# Designing a minibinder against a helical site on asparagine synthase

A histidine, flanked along its helix by leucines and arginines, marks the site studied here on asparagine synthase from Rhodanobacteraceae. The binder is a 66-residue miniprotein that meets this surface with two helices. All structures and binding effects described below are predicted by computation, and none has been measured in the laboratory.

Target sequence, possibly a single domain of the protein: MHRLHAQAALDGLHPSRWPGVPATLLERSRHSGLGRRHLARAMLREQPRVFGPDSGRWDDWVAQEPWLAWPQPEIDTFTRELGAIAFGPAVRVTVERGEVLFLREALGLDAWRRAQAADPWCGPAPEAVRHMGRAAIQRCGRDAQSLRDAIYERGKIEFLGHAGRRDARLAERLALAYATAPTLPCAKESWLPATAVPALLAERAKPTDDGDAPAVEAQPE

Starting binder sequence: SSSLAKYILKFMDEFPDADKDEIEEFLEIILDFLEENGSSDKELKELIEELLEEVKEEKKEEEEEE

Here is the predicted structure of the unmutated complex.
Amino acid sequence: MHRLHAQAALDGLHPSRWPGVPATLLERSRHSGLGRRHLARAMLREQPRVFGPDSGRWDDWVAQEPWLAWPQPEIDTFTRELGAIAFGPAVRVTVERGEVLFLREALGLDAWRRAQAADPWCGPAPEAVRHMGRAAIQRCGRDAQSLRDAIYERGKIEFLGHAGRRDARLAERLALAYATAPTLPCAKESWLPATAVPALLAERAKPTDDGDAPAVEAQPE
Amino acid sequence: SSSLAKYILKFMDEFPDADKDEIEEFLEIILDFLEENGSSDKELKELIEELLEEVKEEKKEEEEEE
């Protein structure tokens, strides 16, 4: 029986991991059994450290780290949420009206609400986190795209930091979900407490009352 | 493009004993892509068409051997 770890890994990897393959062909190849095997073979050649002989541990890791089975857009969505939450202390103390309007417009309502409401520190965040967040916002110069990029880059650091605390190879694996990734390891650069990402992953994994969810079968032991 | 041709040609070397139904499906995906994107690489398109016909003929021969 073939586990779906190669297919789950493919769906979570950034398209740039197949240089020279047009995005439309890549997407169509993902919907073919042989096409997926071909893409996976190419990835094994390009990333033998990540996908080499230890691939038999995939099923154990997926049970503990469900993001290993996520499609890349879901990884991106979660990454942006982490970044917004990490900027929360800076966002909450931003009181200049023009800057507040800029933050709301750049982030969008949902991400802005998350940055305002989330409290992963369960109390006061470190002053350094607030100061670094404010400095990063100021460097954006009221450019909405610069702020969204800074939020996304912060989210990568937080997610990669989480993965690296578990295992350095998990961080290397997660980095392949991004077009570019910061230098590993990222754990020392985290703004969020070590408990934040696990708590958010657990919250996301809570079932809605849906006993017929056709989830990936990538959770055998 | 040279990178695209290399990607496609590797598939054929790497899976010589793959299920013929799967090979046919993937070759059709590749051919549809080449036709839709206005590829000027007529040699690549003709190769894919030839391979698709070979696979179809092999499938027909297997069915007749029953």

In the starting model, the binder's Y7, F11, F15 and F26 surround that histidine, the target's H38. Nearby, the binder's E14, E22 and E36 pair with the target's R45, R37 and R28, respectively. Each design makes one edit to the best design so far and is compared with it.

## The surface around the target's H38

The first design changes E to I at position 22, in the binder's second helix, and predicted affinity falls sharply. E22 forms a salt bridge with the target's R37, whereas the variant cannot be placed on the target with confidence. Isoleucine offers arginine no countercharge, so the lost pairing is a likely cause. E22 stays.

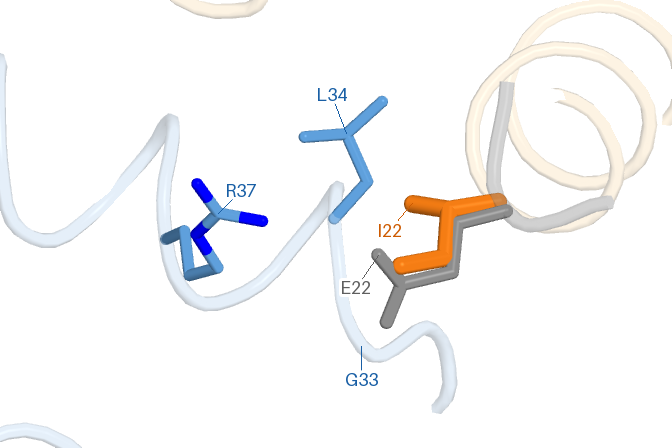
E to I at position 22, laid onto the earlier pose near G33, L34 and R37, with the old side chain gray, the new one orange and target residues blue. Throughout, dashed lines are the polar contacts of just the one model drawn; the text follows the consensus of the predictions, so the two can differ.

An edit of Y to F at position 7, in the first helix, is predicted to be beneficial. Phenylalanine keeps tyrosine's packing against the target's V21, H38 and L39 and the backbone hydrogen bond to H38. It loses touch with the target's L25, as the binder's F33 does with T24. These losses do not explain the gain, but a ring without a hydroxyl may suit such nonpolar neighbours better. This becomes the best design so far.

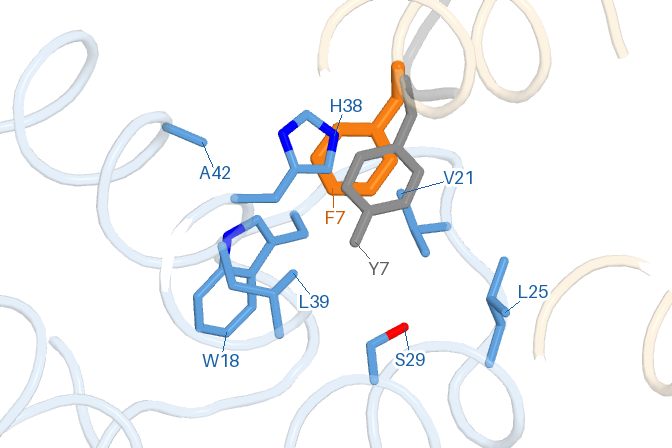
Y to F at position 7, with the target's V21, L25, H38 and L39.

Changing F to V at position 7 is predicted to be strongly deleterious. No reliable pose emerges. Valine is hydrophobic too, but is probably too short to span the target's V21, H38 and L39 as either aromatic ring does. F7 is retained.

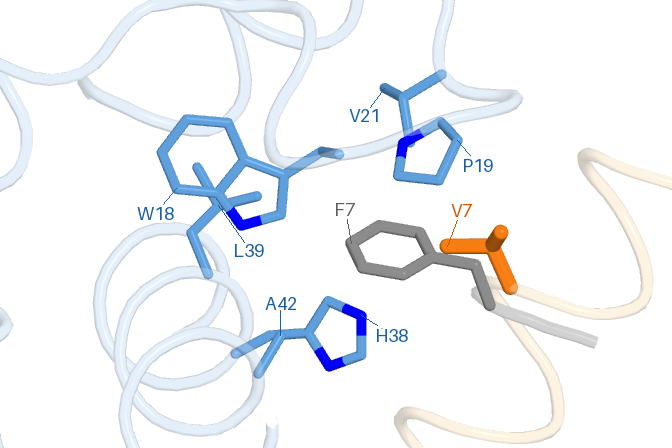
F to V at position 7, near the target's V21, H38 and L39.

With F to N at position 15, in the first helix, predicted affinity is essentially unchanged. Phenylalanine lies against the target's L34, R37, H38 and R41; asparagine keeps the L34 contact and hydrogen-bonds to H38 and R41. The binder's E14 gains a backbone hydrogen bond to R41 and its E22 reaches L34, while its K10 leaves R45. Polar contacts seem to compensate for lost packing, and the edit is not adopted.

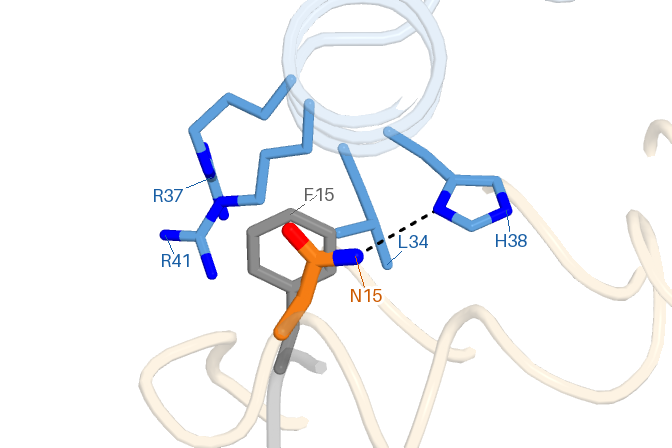
F to N at position 15, beside the target's L34, R37, H38 and R41.

The edit of F to H at position 11, one helical turn away, brings a large fall in predicted affinity. F11 rests on the target's L34 and H38, but the histidine variant has no dependable pose. Its polar ring may be costly to bury there without a suitable hydrogen-bond partner. The edit is discarded.

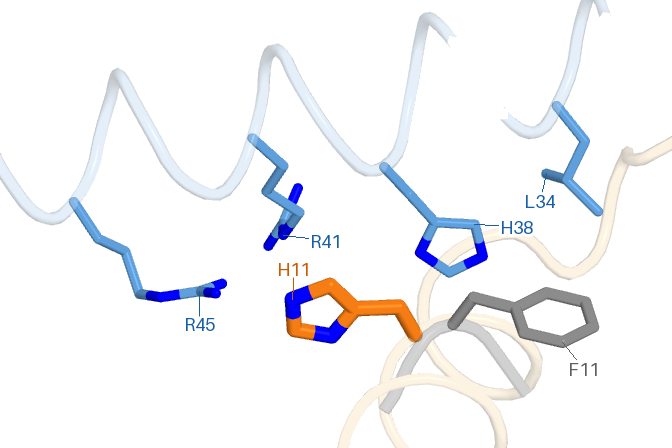
F to H at position 11, with the target's L34, H38, R41 and R45.

## From the target's V21 to S29

Changing L to M at position 4, early in the first helix, is predicted to be neutral. Leucine touches the target's V21 and P22, while methionine touches P22 and L25, and the binder's F33 regains T24. One nonpolar patch appears to substitute for another, and L4 remains.

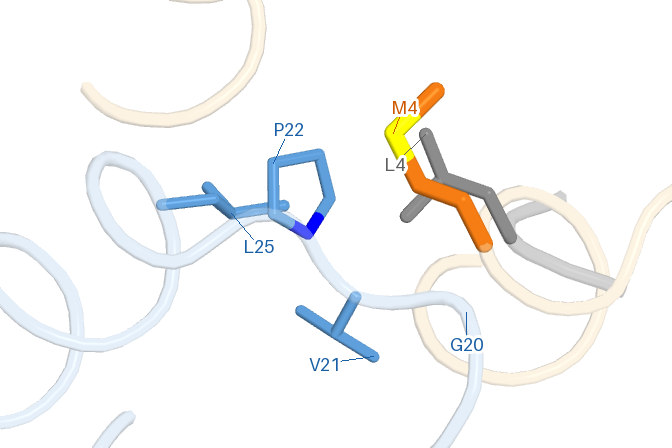
L to M at position 4, near the target's V21, P22 and L25.

Predicted affinity drops steeply with I to M at position 30, in the second helix. I30 only grazes the target's L25, yet the variant's pose is uncertain. So marginal a contact does not explain the result; isoleucine may instead support the packing of the binder's own helices. I30 is kept.

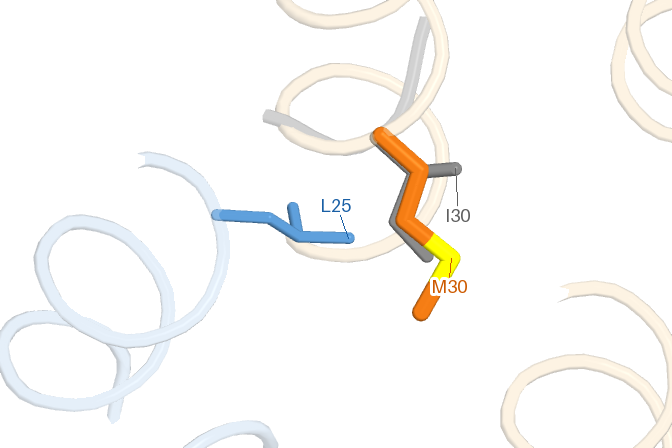
I to M at position 30, beside the target's L25.

Further along that helix, E to W at position 36 is predicted to be deleterious. Glutamate makes a salt bridge with the target's R28, while tryptophan finds no lasting contact. An indole ring can stack against arginine, but charge pairing appears more useful here, and E36 stays.

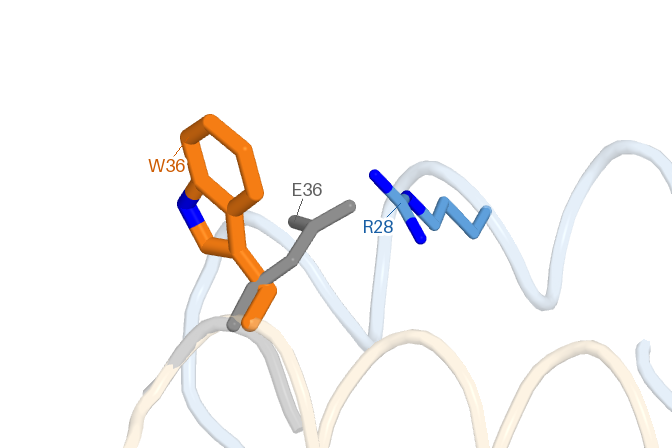
E to W at position 36, with the target's R28.

For F to Y at position 26, also in the second helix, predicted affinity rises. The ring still sits against the target's S29, L34, G35 and H38, and tyrosine adds a hydrogen bond to S29. The new hydroxyl probably helps because it finds a polar partner without sacrificing packing. Y26 joins F7 in the best design so far.

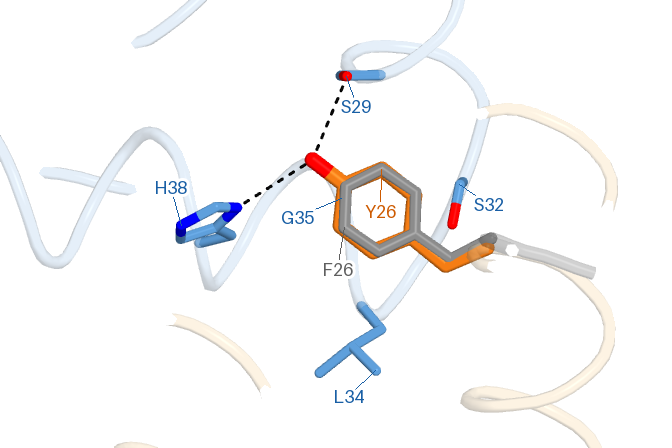
F to Y at position 26, among the target's S29, L34, G35 and H38.

## The middle and margins of the interface

Repeating F to V at position 7, now with Y26 present, is predicted to be strongly deleterious. Again, a ring seated on the target's V21, H38 and L39 gives way to a variant with no trustworthy pose. The added hydrogen bond at position 26 apparently cannot compensate, so F7 stays.

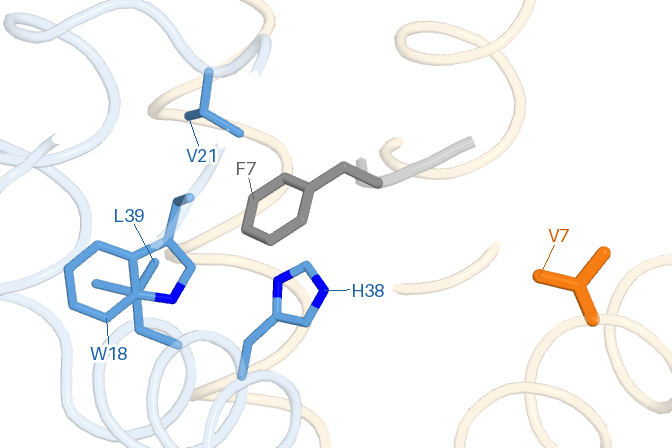
F to V at position 7, laid onto the earlier pose near the target's V21, H38 and L39.

An edit of D to Q at position 32, in the second helix, leaves predicted affinity about level. Both side chains merely brush the target's R28, suggesting that this aspartate's charge contributes little. The edit is not carried forward.

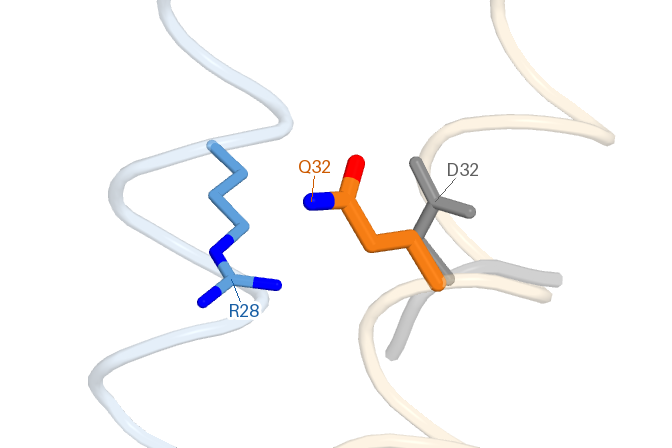
D to Q at position 32, near the target's R28.

Changing F to A at position 11 is predicted to be beneficial. Alanine keeps the contact with the target's H38 but gives up L34, and its neighbours adjust. The binder's F7 reaches L25, and its E14 packs against L34 and exchanges a salt bridge with R45 for one with R3. The binder's F15 withdraws from R37 and H38. A small side chain may let the helix settle more comfortably, whereas histidine retains a ring's bulk and adds polarity. The best design so far now includes A11.

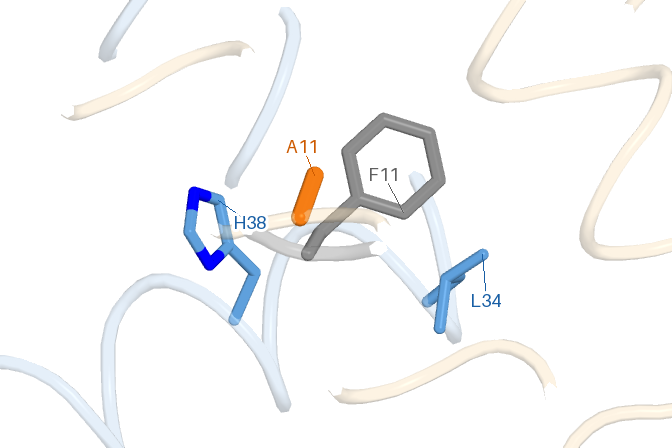
F to A at position 11, beside the target's L34 and H38.

The edit of K to Q at position 10, in the first helix, is predicted to be neutral. Lysine lies at the fringe of the target's H38 and similarly charged R45; glutamine hydrogen-bonds to R45. The binder's A11 also gains a backbone hydrogen bond to H38, and its D13 touches R41 and pairs with R45. The contacts leave the lack of gain unexplained, although exposed polar groups must compete with water. K10 remains.

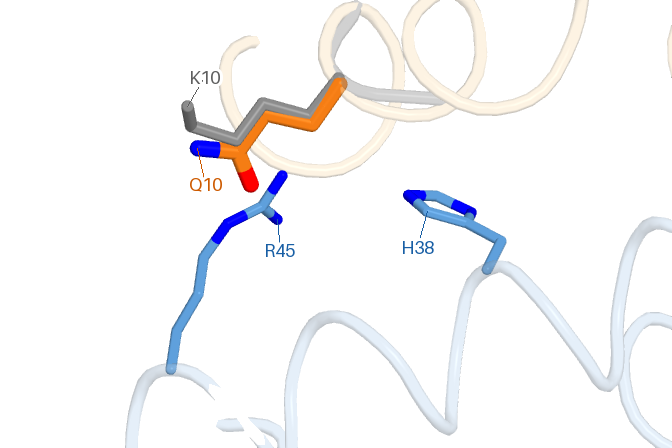
K to Q at position 10, with the target's H38 and R45.

With E to D at position 14, predicted affinity falls. Glutamate forms salt bridges with the target's R3 and R41 and lies along L34, R37, H38 and R41. Aspartate pairs with R45 instead, meeting R41 through packing and a backbone hydrogen bond. The binder's F7 and I8 lose L25 and its A18 loses L34, although K10 gains R45 and F15 regains R37 and H38. Since the charge is conserved, reach probably matters, and E14 is kept.

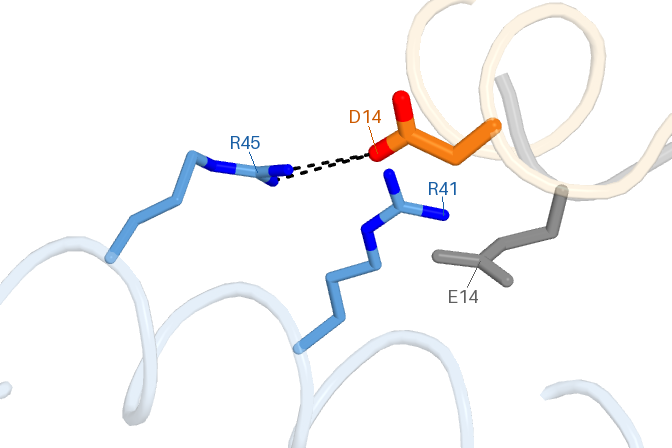
E to D at position 14, with the old binder laid onto the new pose near the target's R41 and R45.

Changing F to T at position 33, in the second helix, lowers predicted affinity greatly. Phenylalanine covers the target's P22 and L25; threonine touches T24 and L25 and hydrogen-bonds to R28. The binder's F7 and I8 lose L25, its E14 trades R3 for R45, and its K10 and F15 pick up R45 and R37, respectively. These new contacts seem a poor exchange for hydrophobic coverage, so F33 stays.

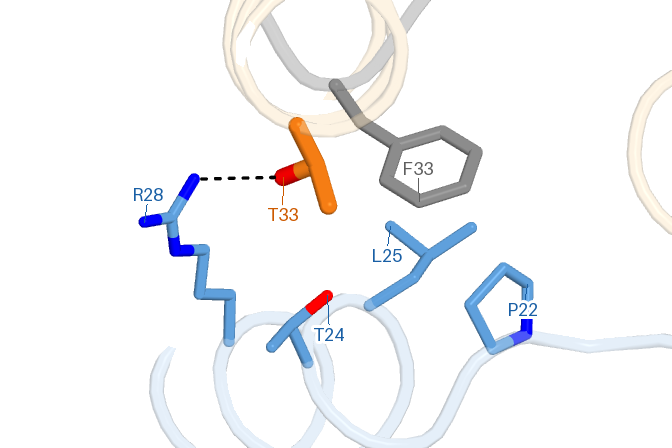
F to T at position 33, with the target's P22, T24, L25 and R28.

## What the site asks of a binder

The best design overall carries F7, A11 and Y26. Its interface is modelled with confidence, and its predicted affinity is far above that of the starting binder.

Final binder sequence: SSSLAKFILKAMDEFPDADKDEIEEYLEIILDFLEENGSSDKELKELIEELLEEVKEEKKEEEEEE

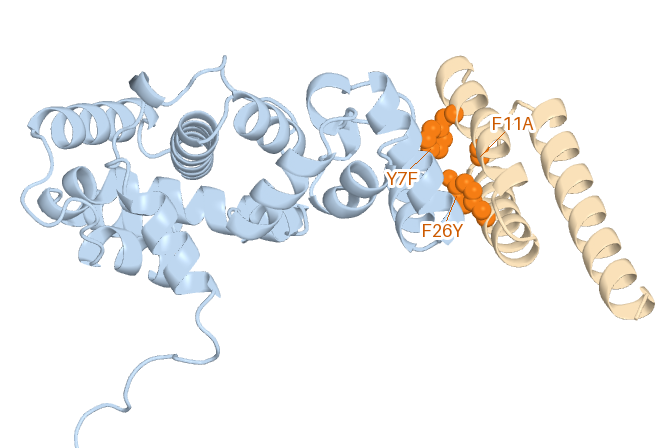
The final complex, with the target pale blue, the binder pale orange and side chains that differ from the start shown as orange spheres.

The predictions favor aromatic rings at binder positions 7, 26 and 33: phenylalanine over the target's V21, L25, H38 and L39, tyrosine hydrogen-bonded to S29, and phenylalanine over P22 and L25. Position 11, facing the target's H38, does best with alanine among the residues tried. Around this core, they favor glutamates at binder positions 14, 22 and 36, paired with the target's R3 and R41, R37, and R28, respectively.

Binder positions 4, 10, 15 and 32 tolerate the substitutions tried, without predicted gain. The predictions argue against shrinking the side chains at 7 or 33, placing histidine at 11, shortening E14, exchanging E22 or E36 for hydrophobic residues, and replacing I30 with methionine.